# Sequence changes in a minibinder against a DUF1987 protein

The target is a DUF1987 domain-containing protein from Bacteroidota.

Target sequence: MSRFHLASTDKTPEVLFDTEKGMLRIEGCSIHENAEGFFRPLIEQAEAYAKQPARITTVWIGLSYFNSSSSKYLLDLLKVMDEIHLSGAGQVEMEWHHASDDLDMEEAGADYRSLLEMPVRLVGDAKA

Starting binder sequence: NPDEELVLEFAEKMAEELQKPGSKEKVEELIDEFIRRGGSARAFIKMMVRLSELEKAYEREQQ

This is the structural model for those sequences.
Amino acid sequence: MSRFHLASTDKTPEVLFDTEKGMLRIEGCSIHENAEGFFRPLIEQAEAYAKQPARITTVWIGLSYFNSSSSKYLLDLLKVMDEIHLSGAGQVEMEWHHASDDLDMEEAGADYRSLLEMPVRLVGDAKA
Amino acid sequence: NPDEELVLEFAEKMAEELQKPGSKEKVEELIDEFIRRGGSARAFIKMMVRLSELEKAYEREQQ
């Protein structure tokens, strides 16, 4: 098991996937045209992790913006995590963070929540 | 609302394809077309929610 870290860019979010602690954190903005190229390796890491997950996994998502292709691959990634929870291999919990005045992003989180069985908490963060 | 119409159109198309064997490639093509027609990130997620509702309705009809 390993720690996987990608620094943010102007088009891609920061990612931290700590498989020993059971933590997946994605923060920033996802607007790269090649969303598949960004998300595919992360989805593969999540699929490998799902074979021997930590007892509790925390997923932390805080995206200020994401494009249509990212929305698809993000759902694919979250479905991999959801299967860990559904199968009983481990417990998975998710926090969806959004600016408190960004009602569109809050609604996006609620829509993702409705597609998932794992518990999802919507967290409004104060604007800096 | 153009996004709402696009969401409903593609959710229904995908639900119809999922009734057929071997639908995976066709469903991926529909997702690609949705994005090409200007479906926003928010609209994609709403489309998937609507698709989930349609699939649950079909399951109830078969039970």
């Amino acid at each position: 098991m390993s720690r996987f870290h990608l620094a943010s860019t102007d088009k891609t979010p920061e990612v931290l996937f700590d498989t020993e602690k059971g933590m997946l954190r994605i923060e920033g903005c996802s607007i790269h045209e090649n969303a598949e190229g960004f998300f595919r390796p992360l989805i593969e890491q999540a699929e490998a992790y799902a074979k021997q997950p930590a007892r509790i996994t925390t997923v932390w998502i805080g995206l200020s913006y994401f494009n249509s292709s990212s929305s698809k691959y993000l759902l694919d990634l979250l479905k991999v995590m959801d299967e860990i929870h559904l199968s009983g291999a481990g417990q998975v919990e998710m926090e969806w963070h959004h600016a408190s005045d960004d009602l569109d992003m809050e609604e996006a989180g609620a829509d993702y929540r409705s597609l998932l069985e794992m518990p999802v908490r919507l967290v409004g963060d104060a604007k800096a | 609302n153009p996004d709402e119409e696009l969401v409903l159109e593609f959710a229904e198309k995908m639900a119809e394809e999922l009734q057929k064997p071997g639908s995976k490639e066709k469903v991926e093509e529909l997702i690609d077309e949705f994005i090409r027609r200007g479906g926003s990130a928010r609209a994609f997620i709403k489309m998937m929610v609507r698709l989930s509702e349609l699939e649950k309705a079909y399951e109830r009809e078969q039970q």

All structures and outcomes described here are model predictions, and none comes from an experiment.

## Step 1

Together, the binder changes Glu28Asn, Ile31Leu, Ile35Met and Ala41Leu are predicted to diminish binding sharply. In the starting design, which serves as the parent, Glu28 and Ile31 on helix 2 hold target Lys72 through a salt bridge and side-chain packing, and Ile35 touches target Ser68. Ala41 on helix 3 sits against target Phe66 and Asn67, with a backbone hydrogen bond to Ser68. The variant cannot be placed reliably, so its contacts are unknown. Leucine may crowd the alanine's site, and asparagine cannot replace the lost charge.

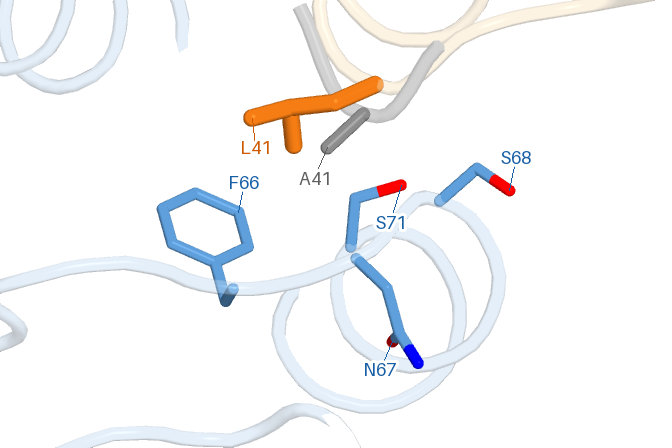
Ala41Leu beside target Phe66, Asn67 and Ser68, with the old side chain in gray, the new one in orange and target residues in blue. Here and below, any dashes link polar atoms that lie close in one sampled model; some don't hold up in repeat predictions, and the text doesn't count them.

## Step 2

Arg42His with Val49Arg is predicted to diminish binding. Binder Arg42 forms salt bridges with target Asp104 and Glu107, whereas histidine only rests against Asp104. Binder Val49 lies against target Asp111 and Leu115, whereas arginine pairs with Asp111 and leaves Leu115. The new salt bridge may be a poor trade for nonpolar contact, though the two changes cannot be separated. The parent stays.

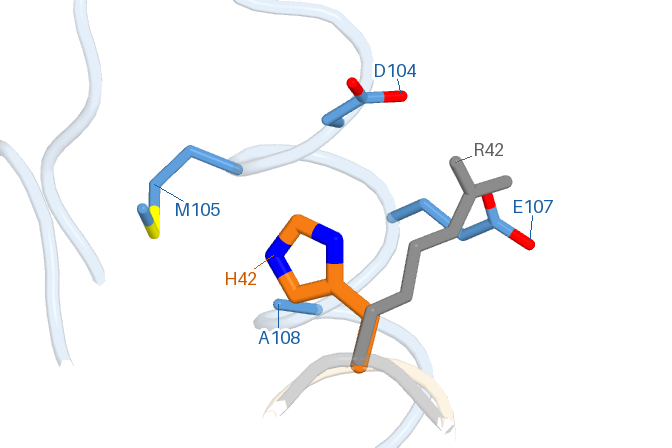
Arg42His near target Asp104 and Glu107.

## Step 3

Ile35Glu and Lys46Ile greatly diminish predicted binding. Binder Glu35 keeps contact with target Ser68, reaches Asn67 and hydrogen bonds to Ser69. Binder Ile46, however, only grazes target Asp111, where lysine bridges both Glu107 and Asp111.

Elsewhere on the binder, Glu28 loses its salt bridge, Ala41 loses its backbone hydrogen bond, Phe34 meets target Ser68, and Lys24 nears the like charge of target Arg40. The added hydrogen bonds apparently fail to offset the lost charge pairs, and neither change is kept.

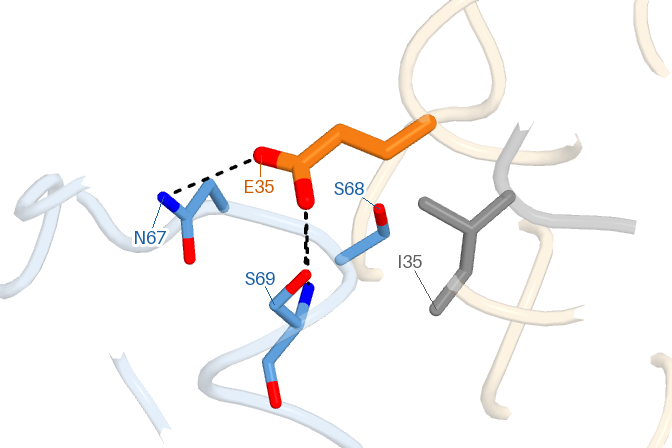
Ile35Glu with target Asn67, Ser68 and Ser69.

## Step 4

The pair Asp32Glu and Ile45Leu is predicted to boost binding. Binder position 32 makes no lasting target contact with either side chain. At binder position 45, isoleucine touches target Phe66, Ser71, Asp111 and Tyr112, while leucine settles against Ala108, Asp111 and Tyr112. Leucine branches farther from the backbone and may fit this target helix better, although its effect is not isolated.

Binder Lys46 also gains packing against target Asp111, while binder Ala41 leaves target Asn67 and binder Glu28 approaches the like charge of target Asp76. This variant becomes the parent.

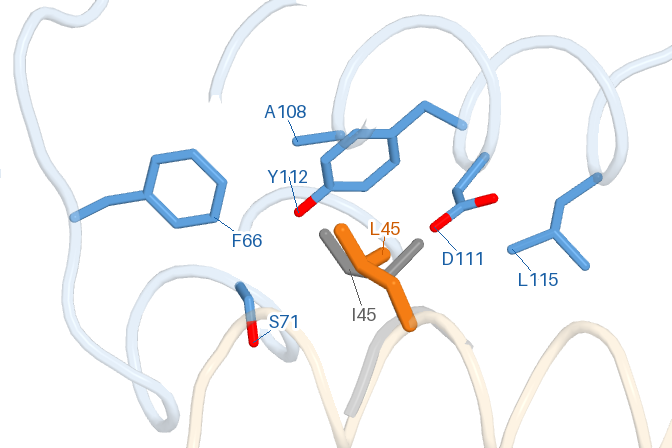
Ile45Leu among target Phe66, Ser71, Ala108, Asp111 and Tyr112.

## Step 5

With Glu28Ala and Val49Ile, predicted binding diminishes steeply. Binder Ala28 has no stable target contact, so it escapes target Asp76 but gives up the salt bridge to Lys72. Binder Ile49 touches target Asp111 and Leu115, just as valine does. The missing salt bridge is the more visible explanation, though the larger isoleucine could contribute. Both changes are dropped.

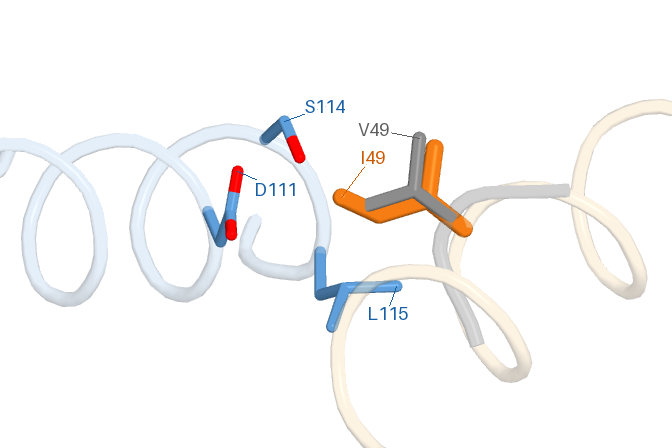
Val49Ile next to target Asp111, Ser114 and Leu115.

## Step 6

Combining Glu28Ile, Ile31Trp, Ala41Ile and Lys46Glu is predicted to diminish binding severely. No dependable complex emerges, leaving only the parent's contacts to reason from. The changes remove the charge partner of target Lys72, add bulk beside target Lys72 and Phe66, and put an acid where a lysine pairs with target Glu107 and Asp111. Any of these could hurt, and the parent is retained.

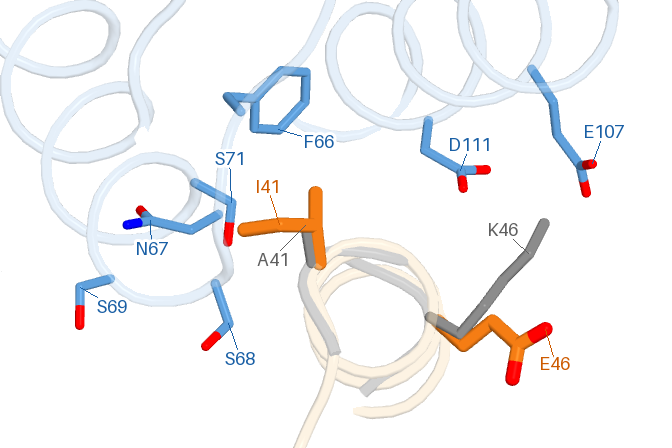
Ala41Ile and Lys46Glu near target Phe66, Ser68, Glu107 and Asp111, with the variant overlaid on the parent's pose.

## Step 7

Leu45His plus Val49Ala strongly diminishes predicted binding. In the parent, Leu45 and Val49 together cover target Ala108, Asp111, Tyr112 and Leu115. The variant's position on the target is uncertain, but a polar ring and a shortened side chain would plausibly weaken this nonpolar face of binder helix 3. Neither change carries forward.

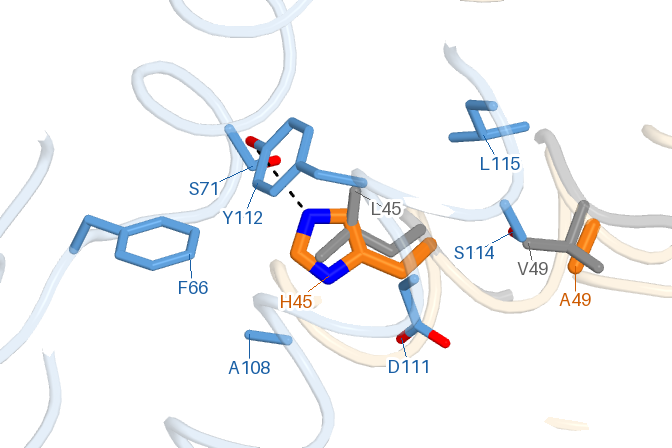
Leu45His and Val49Ala with target Ala108, Asp111, Tyr112 and Leu115.

## Step 8

Ser40Phe and Phe44Tyr are predicted to diminish binding by a wide margin. The parent's loop residue Ser40 only brushes target Ser68, while its Phe44 lies across target Ser71, Lys72 and Leu75. The variant has no trustworthy docked arrangement. Burying a tyrosine hydroxyl may be costly, or a large ring may disturb the binder loop. The parent stands.

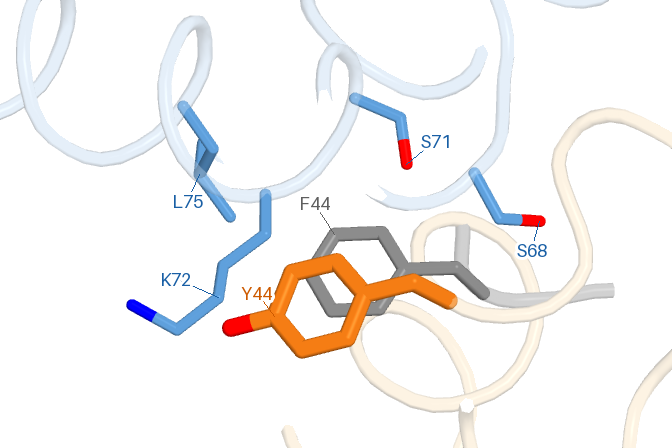
Phe44Tyr beside target Ser71, Lys72 and Leu75.

## Step 9

Introducing Ile35Leu and Ser40Thr sharply diminishes predicted binding. In this variant, binder Leu35 lacks isoleucine's contact with target Ser68, and binder Thr40 skims that serine much as Ser40 does. Binder Glu28 is no longer close to target Asp76. These small differences do not explain so large a loss. The pair is discarded.

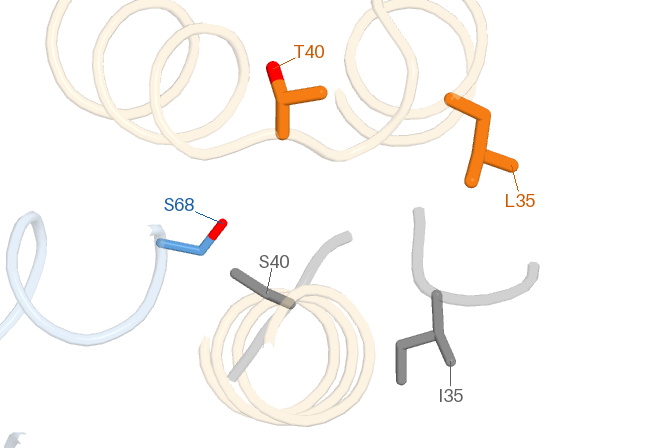
Ile35Leu and Ser40Thr near target Ser68, with the parent binder overlaid on the new pose.

## Step 10

Phe10Ile, Gln19Arg, Ile35Glu and Phe44Tyr, taken together, are predicted to diminish binding greatly. Binder positions 10 and 19, on helix 1, have no persistent target contact before or after. Binder Glu35 trades packing against target Ser68 for a hydrogen bond to Ser69. Binder Tyr44 keeps target Ser71 and Lys72 but loses Leu75, while binder Ala41 regains target Asn67.

Added polarity at 35 and 44 is a plausible cause, consistent with steps 3 and 8, though the helix 1 changes might affect the fold. The parent is unchanged.

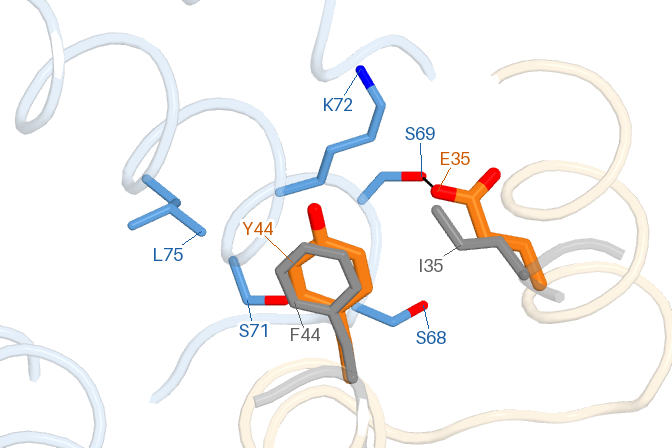
Phe44Tyr and Ile35Glu with target Ser68, Ser69, Lys72 and Leu75.

## Step 11

Ser40Ala with Ala41Ile leaves predicted binding much diminished, and the parent remains. The variant cannot be positioned with confidence. As in steps 1 and 6, a larger residue replaces binder Ala41 next to target Phe66, which suggests little spare room there, although other changes accompany it each time.

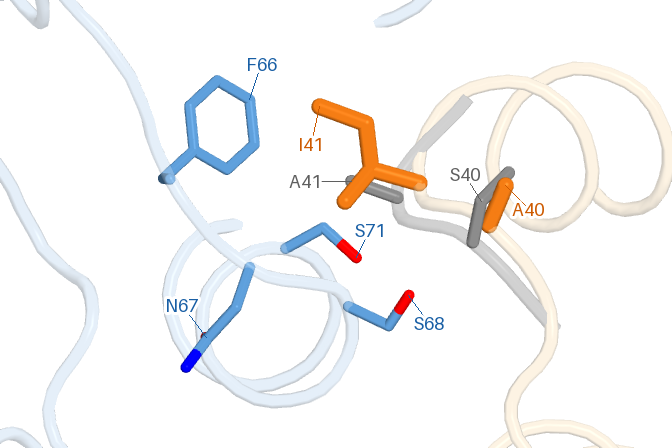
Ala41Ile and Ser40Ala by target Phe66, Asn67 and Ser68.

## Step 12

The changes Gly39Ser and Met48His are predicted to diminish binding. Binder Ser39 preserves the backbone hydrogen bond to target Ser68, and binder His48 meets target Leu75 and Leu115 as methionine does. Binder Ile35 even gains contact with target Lys72. The contacts alone do not account for the loss, but flexible, nonpolar methionine probably suits two leucines better than a polar ring does. Neither change is adopted.

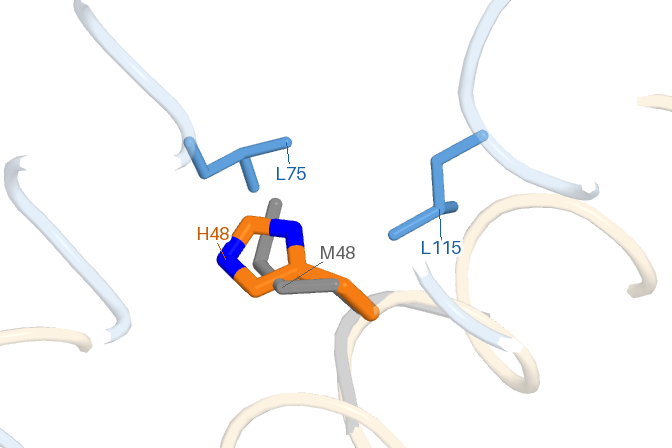
Met48His with target Leu75 and Leu115.

## Step 13

Asp3Glu, Ile35Phe, Leu45Ile and Glu53Gln jointly diminish predicted binding. Binder positions 3 and 53 stay out of sustained contact. Binder Phe35 reaches target Lys72 as well as Ser68, and binder Ile45 exchanges target Ala108 for Ser71. Binder Gly39 loses its hydrogen bond to target Ser68, and binder Arg42 its salt bridge to target Asp104. The result fits the preference for Leu45 suggested by step 4, again without isolating it. The parent is kept.

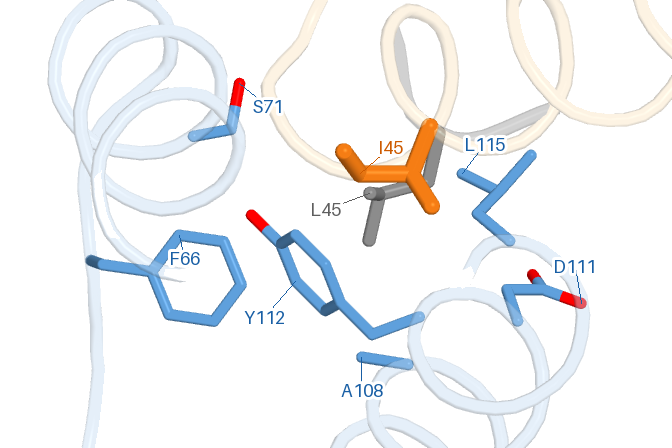
Leu45Ile among target Ser71, Ala108, Asp111 and Tyr112.

## Step 14

Pairing Val49His with Ser52Tyr is predicted to diminish binding heavily. Binder His49 hydrogen bonds to target Ser114 in place of valine's packing against Asp111 and Leu115. Binder Tyr52 hydrogen bonds to target Glu117, where serine only grazes Leu115. Binder Ile35 gains target Lys72, but binder Lys46 loses both its packing and its salt bridge with target Asp111. The new hydrogen bonds, which must compete with water, seem a poor substitute. Both changes are set aside.

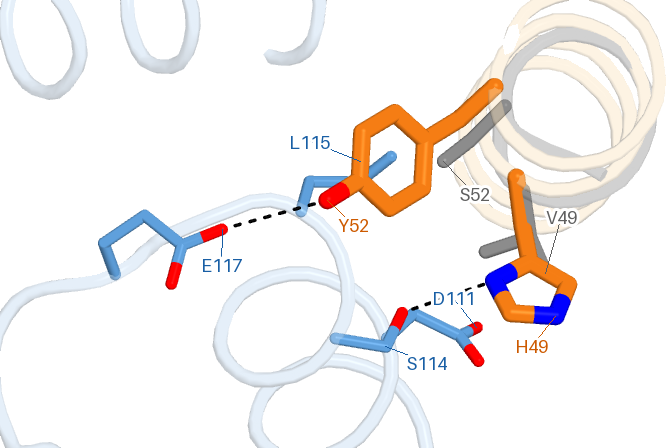
Val49His and Ser52Tyr near target Asp111, Ser114, Leu115 and Glu117.

## Step 15

Together, Asp3Glu, Ile35Leu, Gly39Pro and Arg42Ala are predicted to boost binding. Binder Leu35 now touches target Lys72 as well as Ser68. Binder Pro39 keeps the backbone hydrogen bond to target Ser68 and may stiffen the loop. Binder Ala42 gives up the salt bridge to target Asp104, while binder Lys46 gains packing against target Glu107. Binder Glu3 makes no lasting contact.

Leu35 also appears in the losing variant of step 9, so its value may depend on the neighboring loop. No single change can take the credit, and all four enter the new parent.

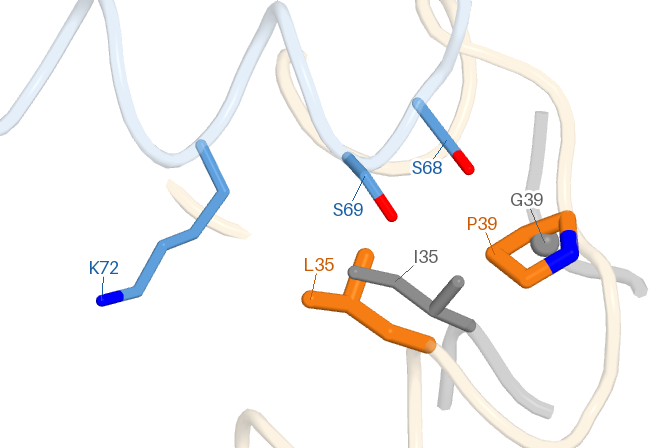
Ile35Leu and Gly39Pro beside target Ser68, Ser69 and Lys72.

## Step 16

With Ile31Phe, Pro39Ser, Ala41Val and Leu45Glu, binding is predicted to diminish drastically. The variant yields no reliable complex. The parent's Leu45 nestles among target Phe66, Ala108, Asp111 and Tyr112, where glutamate would likely bury a charge beside another acid. Extra bulk at binder positions 31 and 41 and a looser loop may add to the cost. The parent stays.

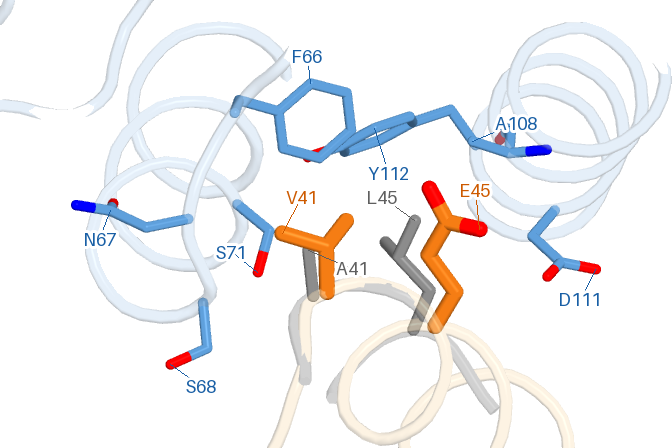
Leu45Glu and Ala41Val near target Phe66, Ala108, Asp111 and Tyr112, with the variant overlaid on the parent's pose.

## The final design and what the predictions favor

The best design is the step 15 variant, predicted to bind far better than the start. It carries Asp32Glu and Ile45Leu from step 4, plus Asp3Glu, Ile35Leu, Gly39Pro and Arg42Ala, and its interface is modelled with confidence.

Final binder sequence: NPEEELVLEFAEKMAEELQKPGSKEKVEELIEEFLRRGPSAAAFLKMMVRLSELEKAYEREQQ

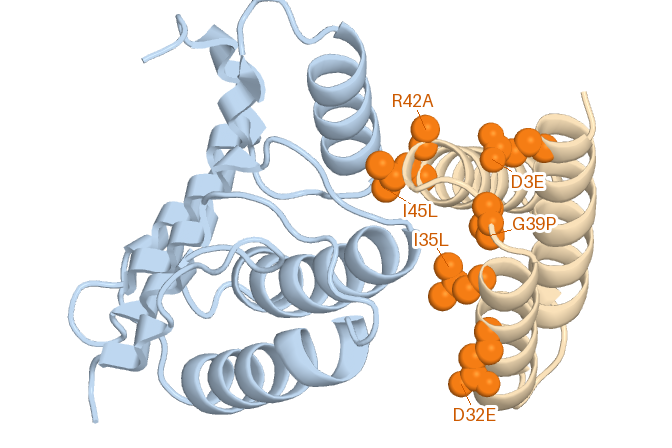
The whole final complex, with the target in pale blue, the binder in pale orange and side chains that differ from the start as orange spheres.

Because every step combines changes, preferences at single positions are inferences. The predictions favor a nonpolar face on binder helix 3: Phe44 against target Ser71, Lys72 and Leu75; Leu45 against target Phe66, Ala108, Asp111 and Tyr112; Met48 against target Leu75 and Leu115; and Val49 against target Asp111 and Leu115.

Around that face, they favor an acid at binder position 28 for target Lys72, with aliphatic side chains at binder positions 31 and 35 alongside, and a base at binder position 46 for target Glu107 and Asp111. The charge at binder position 42 appears dispensable. Binder position 41 fares best as a small alanine beside target Phe66, and proline at binder position 39 is compatible with the backbone hydrogen bond to target Ser68.

The predictions disfavor enlarging binder position 41, removing the charges at 28 or 46, and placing polar or charged side chains at 35, 44, 45, 48 or 49, even when these form new hydrogen bonds or salt bridges.